Antibody Fv designs against a Variovorax DUF1488 protein

The target is a DUF1488 domain-containing protein from an unclassified Variovorax.

Target sequence (residues unprefixed): MTSDAIYCFDRASVLFSIYPDGLTGRRVIAEISEDALRDLFGATGGGDSLVQACREHFGVIEQTALHHHRRDPTRPVALVTDDFSVSAVVSEA

Starting Fv (heavy chain H:, light chain L:, each numbered sequentially): VH: QVQLVQSGSEVKKPGASVTVSCKASGYTFTSYLIHWVRQAPGQGLEWIGWIDPDTDFTNYGQKFEDRVSMTRETSISTAYMELRSLRSDDTAVYYCLTYGDRGGNLSAYWGQGTLVTVSS VL: DIQMTQSPSTLSASVGDRVTITCRASQTVGTRLAWYQQKPGKAPNILIYKTSNLANGVPARFSGGGSGTEFTLTISGLQPDDFATYYCQQTYLFPYTFGQGTKVEIK

Modelled complex:
């Protein structure tokens, strides 16, 4: 299940779905801030660029979101720049 | 000029359903979430959920999850909110709204509101 | 759900006054706090987003501040058009939640 990503202007974030129990399981809404997409994933413009960056780097974004959800399923998944390891960022460069 | 135009007022009995429509114009309908919010007479605002018009994906407040369905018809740029199993405390003005960026600052665009009255 | 509590519930003021409305969240919302103005019979209009950013077309006499759990809306030099009800809204977590409102009345 690839990206259902959409830019949410009121949150300044791209929203996307993760599936902690597999693609036939429950859907969890996660987000990544526009700042994280610009800082780490090459976004250079507005909403379309932000969504494109999320889609192009979805592997690391999804895994980070899943890690956050599995660590605390009672909290929303809202990724910011500091949620990504230096190793993950370097491998994308 | 972004505009959201909602359907007219409704009077319903408890246990019935209502569907409110929200027709969008002046922007690319599929690029922006549609939020639904309600306001009981003389009271504050309550967020119900959103729909992504591009994918038909939704996110509902837990209070409404079992009773609400949000849909859309992209060919006529119209979003719909259905609320089922109506109770008297569902009496409210229901608004659709979208957010956008006009001139570098956030804008919010609201429909005119739809009064739904639930009475026995 | 994050509860939002405004104070005061009603505020009486004169044209030219500086008025301040406060909004308290039951848990941190970071800076994800918006303010709306609503006049009778009309939909709300957004004034402030992300605590202190003026929304499009909003006059500079409106300003916002705060962080975490404590937020303010300030109107410097109240105008006749500003007599309305004001709502804060957290946009940190779904469901979004609003304060109960503050009515600003002419004295």
């Amino acid at each position: 299940m690839t990206s259902d990503a959409i830019y949410c202007f009121d949150r300044a974030s791209v929203l996307f779905s993760i599936y902690p129990d597999g693609l036939t399981g429950r859907r969890v809404i996660a987000e990544i801030s526009e700042d994280a997409l610009r800082d780490l994933f090459g976004a250079t413009g507005g909403g379309d660029s932000l969504v494109q960056a999320c889609r192009e780097h979805f592997g690391v974004i999804e895994q980070t979101a899943l890690h956050h959800h599995r660590r605390d399923p009672t909290r929303p998944v809202a990724l910011v720049t500091d949620d990504f390891s230096v190793s993950a960022v370097v491998s994308e460069a | 000029q972004v505009q959201l135009v909602q359907s007219g007022s409704e009077v319903k009995k408890p246990g019935a359903s209502v569907t409110v429509s929200c027709k969008a114009s002046g922007y690319t309908f599929t690029s922006y979430l549609i939020h639904w919010v309600r306001q009981a007479p003389g009271q504050g605002l309550e967020w119900i959920g959103w729909i992504d018009p591009d994918t038909d994906f939704t996110n509902y407040g837990q209070k409404f999850e079992d009773r609400v369905s949000m849909t859309r018809e992209t060919s006529i740029s119209t979003a719909y909110m259905e609320l089922r199993s109506l109770r008297s405390d569902d009496t409210a003005v229901y608004y659709c709204l979208t957010y956008g960026d006009r001139g570098g600052n956030l804008s919010a665009y609201w429909g005119q509101g739809t009064l739904v009255t639930v009475s026995s | 759900d994050i509860q939002m509590t405004q104070s005061p519930s009603t505020l009486s003021a004169s044209v030219g006054d500086r008025v301040t409305i406060t909004c308290r969240a039951s848990q941190t919302v970071g800076t994800r706090l918006a303010w709306y103005q609503q006049k009778p019979g009309k939909a709300p209009n957004i004034l402030i987003y992300k605590t202190s950013n003026l929304a499009n077309g909003v006059p500079a006499r409106f300003s916002g501040g705060g962080s975490g759990t404590e937020f303010t809306l300030t109107i410097s030099g109240l105008q006749p058009d500003d007599f309305a009800t004001y709502y804060c809204q957290q946009t940190y977590l779904f469901p979004y939640t609003f304060g109960q409102g503050t009515k600003v009345e002419i004295k």

All structures and binding outcomes here are computed predictions, and none comes from an assay.

1. The first variant combines H:Tyr32Arg, H:Leu106Trp and L:Arg32Gly. In the parent, the starting Fv, H:Tyr32 and H:Leu106 pack against Phe9, while L:Arg32 forms a salt bridge with Glu31 and hydrogen bonds to Ser13 and the Arg11 backbone. The variant is predicted to associate far less readily than the parent and is dropped. It has no reliable pose. Disturbed Phe9 packing and the missing salt bridge are both plausible causes.

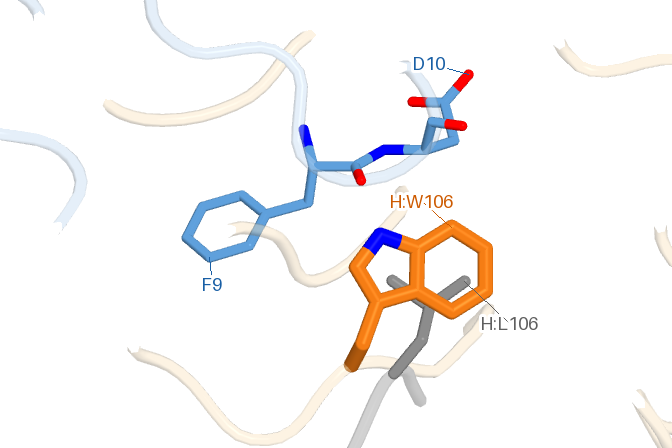
H:Leu106Trp near Phe9 and Asp10, overlaid on the parent's pose, with the old side chain gray, the new one orange and target residues blue. The close-ups each come from a single predicted structure, whose polar contacts are dashed; only those that persist from model to model count as bonds in the text.

2. H:Asn59Tyr replaces a small polar residue in CDR-H2 that rests against Ile29. Predicted binding moves downward, and the parent stays. The tyrosine also rests on Ile29, so the larger ring finds no new partner, but the contacts do not explain the decline.

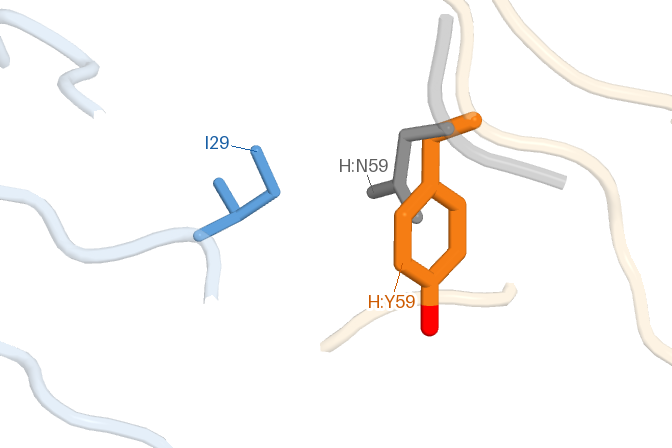
H:Asn59Tyr beside Ile29.

3. H:Phe57Glu, L:Arg32Leu and L:Leu93Tyr are made together. H:Phe57 lies against Asp4 and Arg27, L:Arg32 pairs with Glu31, and L:Leu93 touches Pro76. The substitutions sharply reduce predicted affinity and are discarded. The variant cannot be placed with confidence. Leucine cannot supply the arginine's polar bonds, and glutamate might be repelled by Asp4, but these effects cannot be separated.

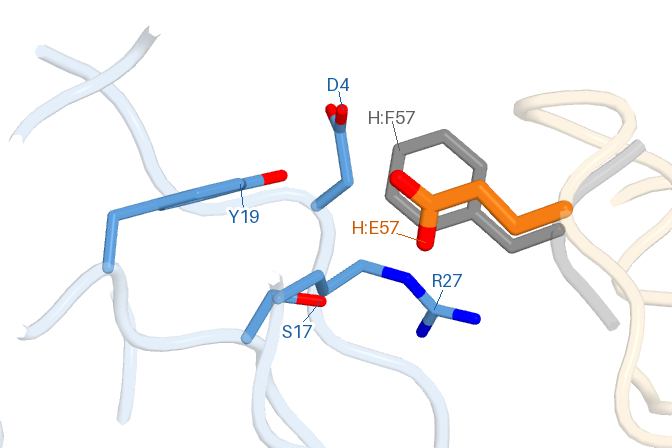
H:Phe57Glu with Asp4, Ser17, Tyr19 and Arg27.

4. This variant carries H:Phe57Leu, L:Thr91His and L:Leu93Asp. The old residues contact Asp4 and Arg27, Arg11 (through a backbone hydrogen bond), and Pro76, respectively. It is expected to surpass the parent in binding, and all three substitutions carry forward. H:Leu57 keeps the Asp4 contact and L:Asp93 stays on Pro76. L:His91 retains the bond to Arg11 and adds one to the Asp10 backbone, while H:His35 loses its bond to Asp10. The new bond may help, though this variant isolates no single change.

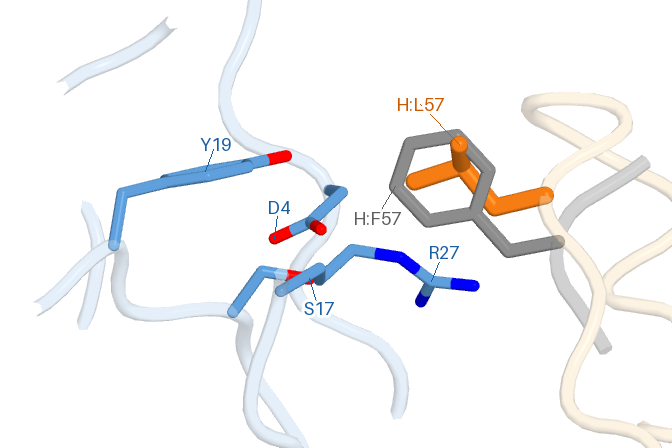
H:Phe57Leu with Asp4, Ser17, Tyr19 and Arg27.

5. H:Thr30Ile, H:Asp101Val and H:Leu106Met come next. H:Thr30 only grazes Ile6, whereas in CDR-H3, H:Asp101 packs on Phe9 and H:Leu106 on both Phe9 and Asp10. The modelled complex forms less readily, and the parent is kept. H:Ile30 remains peripheral, H:Val101 has no lasting contact, and H:Met106 touches only Asp10. Both CDR-H3 positions have let go of Phe9, which probably accounts for the loss.

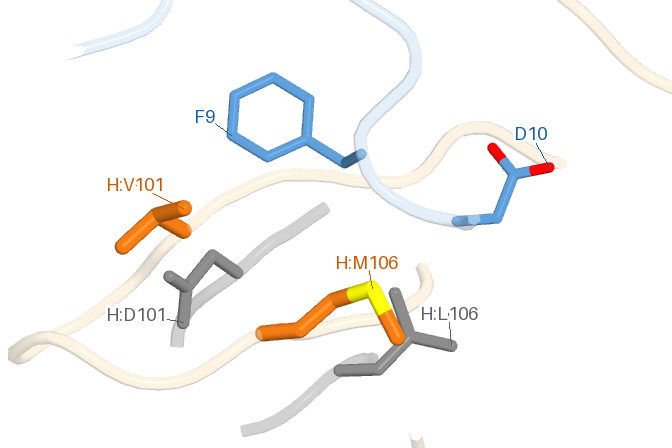
H:Leu106Met and H:Asp101Val near Phe9 and Asp10.

6. H:Leu106Phe alone changes the leucine that lies against Phe9 and Asp10. The substitution loosens predicted binding and is not adopted. Phenylalanine touches the same two residues, so the contacts offer no explanation. The branched shape of leucine may simply fit this helical surface better than a flat ring.

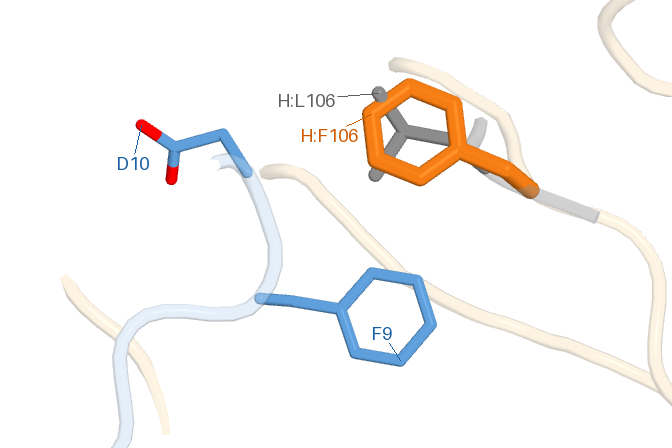
H:Leu106Phe against Phe9 and Asp10.

7. L:Arg32Tyr replaces the CDR-L1 arginine, which pairs with Glu31, lies along Arg11 and hydrogen-bonds to its backbone. The variant is predicted to associate much less readily than the parent and is set aside. Tyrosine keeps the packing on Arg11 but loses both polar bonds. These apparently matter more than any relief from separating two positive charges.

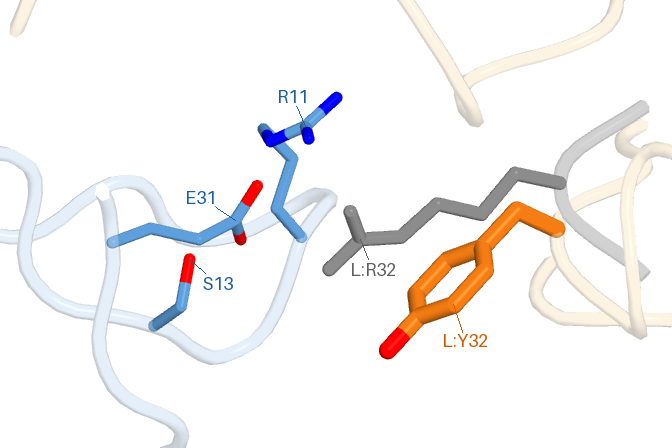
L:Arg32Tyr with Arg11, Ser13 and Glu31.

8. H:Gly100Pro, L:Arg32Asn and L:Phe94Asn are combined. H:Gly100 brushes Phe9, L:Arg32 bridges Arg11 and Glu31, and L:Phe94 packs on Arg11 and Leu15. Predicted binding goes steeply downward, leaving the parent in place. No dependable pose emerges. Asparagine is too short and lacks the charge to stand in for arginine, though a stiffened CDR-H3 or the lost aromatic packing could also contribute.

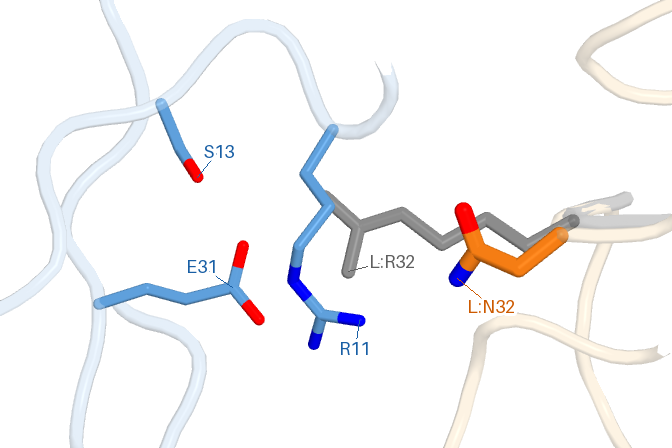
L:Arg32Asn near Arg11, Ser13 and Glu31, overlaid on the parent's pose.

9. The substitutions are H:Leu33Asp, H:Leu57Ser and L:Tyr96Phe. H:Leu33 sits on Ile6 and Cys8, H:Leu57 touches Asp4, and L:Tyr96 hydrogen-bonds to Asp10 and Arg11. Together they greatly reduce computed affinity, and none is retained. The binding geometry becomes uncertain. A carboxylate against a nonpolar strand is likely to be costly, as is removing the tyrosine hydroxyl, but the blame cannot be divided.

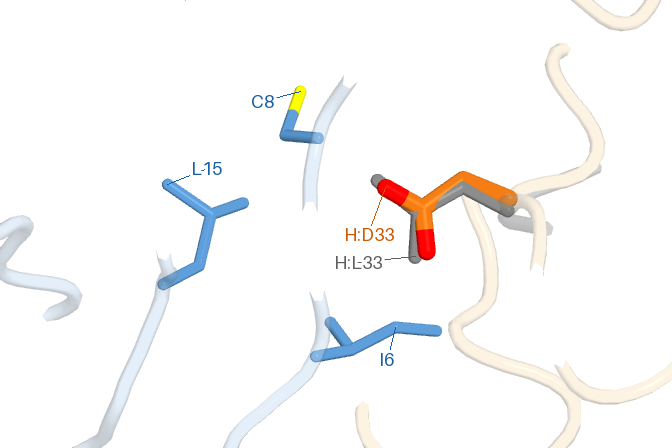
H:Leu33Asp near Ile6, Cys8 and Leu15, overlaid on the parent's pose.

10. L:Arg32Trp puts an indole in place of the arginine that bonds to Glu31 and the Arg11 backbone. The variant is expected to fall far short of the parent in binding and is discarded. It yields no trustworthy pose. Together with the tyrosine result, this suggests that aromatic bulk cannot replace the charge and hydrogen bonding of arginine here.

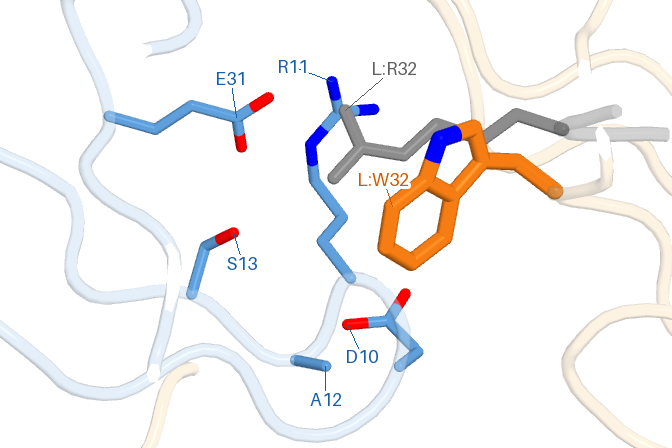
L:Arg32Trp with Asp10, Arg11, Ala12, Ser13 and Glu31.

11. L:Asp93Trp changes a CDR-L3 residue whose only contact is Pro76. The modelled complex forms more readily, and this variant becomes the parent. Tryptophan keeps Pro76 and spreads over Arg11, Ile29, Ala30 and Glu31. The gain could come from this broader packing, from removing a negative charge near Glu31, or from both.

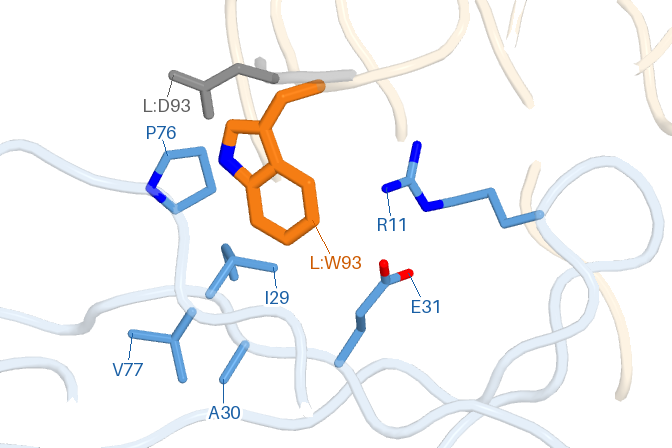
L:Asp93Trp with Arg11, Ile29, Ala30, Glu31, Pro76 and Val77.

12. H:Leu57Phe restores the starting residue where leucine now touches Asp4 and Arg27. The substitution loosens predicted binding, so leucine stays. Phenylalanine contacts only Asp4, while H:Asn59 gains packing on Ile29. Leucine seems to fit better between Asp4 and Arg27, which suggests that it contributed to the gain in variant 4.

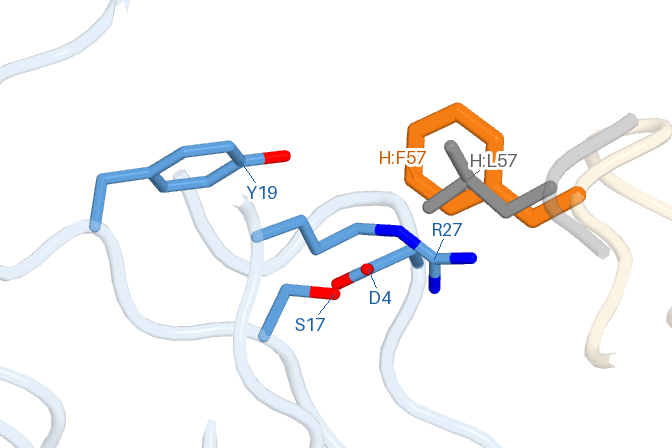
H:Leu57Phe with Asp4, Ser17, Tyr19 and Arg27.

13. L:Trp93Met replaces the ring that covers Arg11, Ile29, Ala30, Glu31 and Pro76. The variant is predicted to associate about as readily as the parent, which keeps its tryptophan. Methionine touches only Pro76, and L:Tyr92 now packs there too. Since so much contact can go at no clear cost, the gain in variant 11 may owe more to replacing aspartate with a nonpolar residue than to the indole's reach.

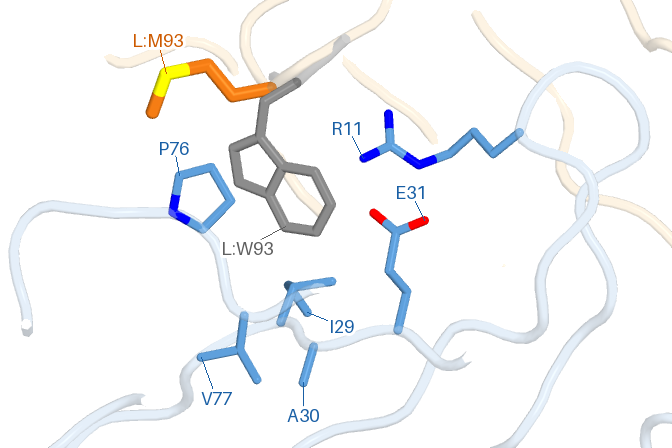
L:Trp93Met with Arg11, Ile29, Ala30, Glu31, Pro76 and Val77.

14. H:Asp52Asn turns a CDR-H2 carboxylate that packs on Ile6 into an amide. Predicted binding moves upward, and the substitution carries forward into a new parent. Asparagine keeps the Ile6 contact and adds a hydrogen bond to the Asp4 backbone, while L:Tyr92 gains contact with Pro76. The likely benefit is that an amide can donate to a backbone carbonyl and brings no negative charge near Asp4.

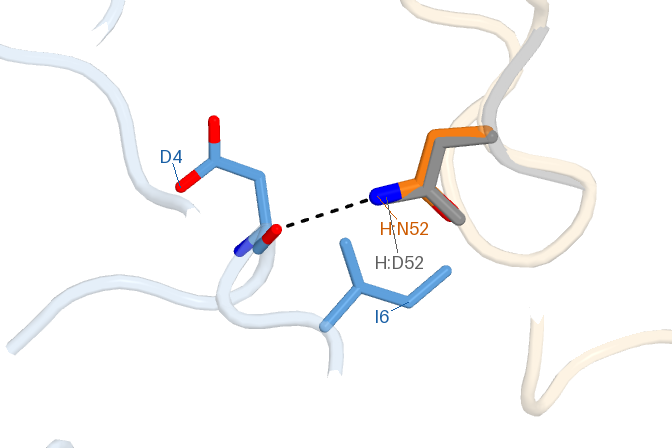
H:Asp52Asn with Asp4 and Ile6.

15. H:Pro53Ile alters the next residue in the loop, which has only a glancing contact with Ile6. The substitution is roughly neutral for predicted affinity and is not taken up. Isoleucine makes no consistent contact with the target, so this position probably contributes little directly.

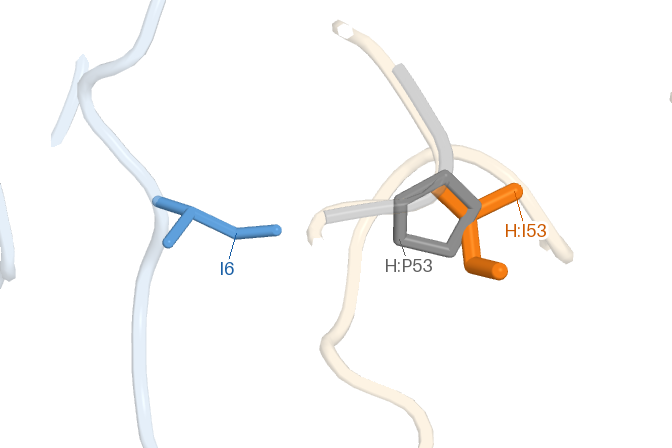
H:Pro53Ile near Ile6.

16. H:Asp101Ser shortens and neutralizes a CDR-H3 residue that packs on Phe9. The variant is expected to roughly equal the parent in binding, and aspartate stays. Serine still touches Phe9, unlike the valine in variant 5. The contact therefore appears not to need a negative charge.

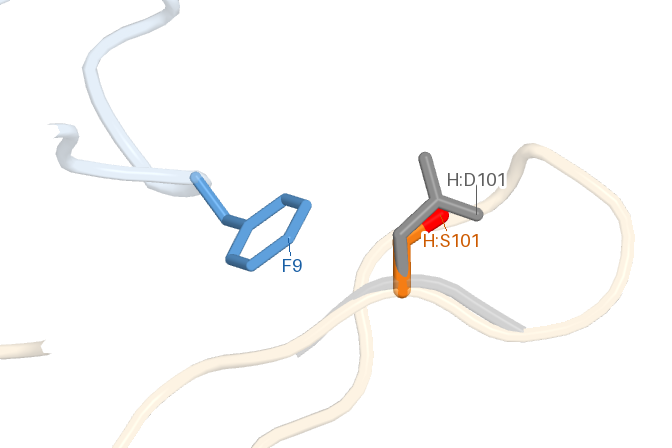
H:Asp101Ser beside Phe9.

17. H:Thr30Ile, H:Trp50Tyr and H:Asn59Asp are made together. H:Thr30 grazes Ile6, H:Trp50 covers Leu15 and Ile29, and H:Asn59 lightly touches Ile29. The modelled complex forms about as readily, and the parent is unchanged. H:Ile30 stays marginal, H:Tyr50 keeps only Leu15, and H:Asp59 brushes Arg27 and Ile29. Each change may be tolerated, or small gains and losses may cancel.

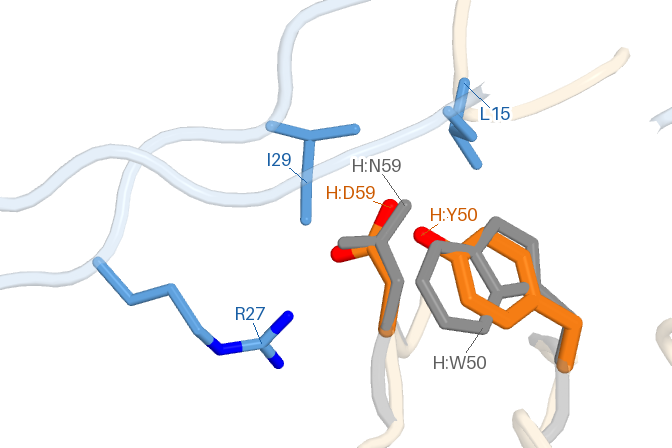
H:Trp50Tyr and H:Asn59Asp with Leu15, Arg27 and Ile29.

The best design overall is variant 14, which differs from the starting Fv by H:Asp52Asn, H:Phe57Leu, L:Thr91His and L:Leu93Trp. It is predicted to bind far better than the start, with a confidently modelled interface.

Final sequence: VH: QVQLVQSGSEVKKPGASVTVSCKASGYTFTSYLIHWVRQAPGQGLEWIGWINPDTDLTNYGQKFEDRVSMTRETSISTAYMELRSLRSDDTAVYYCLTYGDRGGNLSAYWGQGTLVTVSS VL: DIQMTQSPSTLSASVGDRVTITCRASQTVGTRLAWYQQKPGKAPNILIYKTSNLANGVPARFSGGGSGTEFTLTISGLQPDDFATYYCQQHYWFPYTFGQGTKVEIK

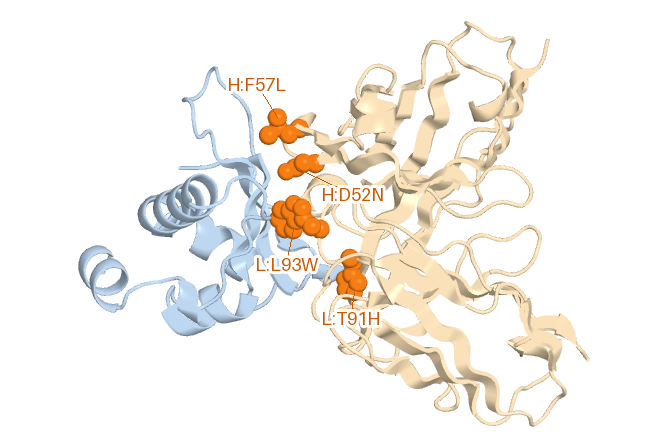
The final complex, with the target pale blue, the Fv pale orange and the side chains that differ from the start shown as orange spheres.

The predictions favor a binder that meets Asp10, Arg11 and Glu31 with well-placed polar groups. The clearest requirement is L:Arg32, with its salt bridge to Glu31 and hydrogen bond to the Arg11 backbone. Every variant lacking it fares far worse, including both in which it is the only change. L:His91, L:Tyr92 and L:Tyr96 add hydrogen bonds to Asp10 and Arg11, though none is tested alone.

Around that polar center, the models favor close packing. Phe9 is held by H:Tyr32, H:Asp101 (where serine also serves) and H:Leu106. H:Leu33 covers Ile6 and Cys8, while H:Trp50 and L:Phe94 cover Leu15. Near Asp4, the preference is for a neutral hydrogen-bond donor at H:52 and leucine at H:57, next to the H:Thr58 backbone bond to Arg27. By Pro76, L:93 does best with a nonpolar side chain, either tryptophan or methionine.

The predictions argue against aspartate at H:52 or L:93, both near acidic target residues, and against phenylalanine at H:57 or H:106 and tyrosine at H:59. Above all, they argue against giving up L:Arg32.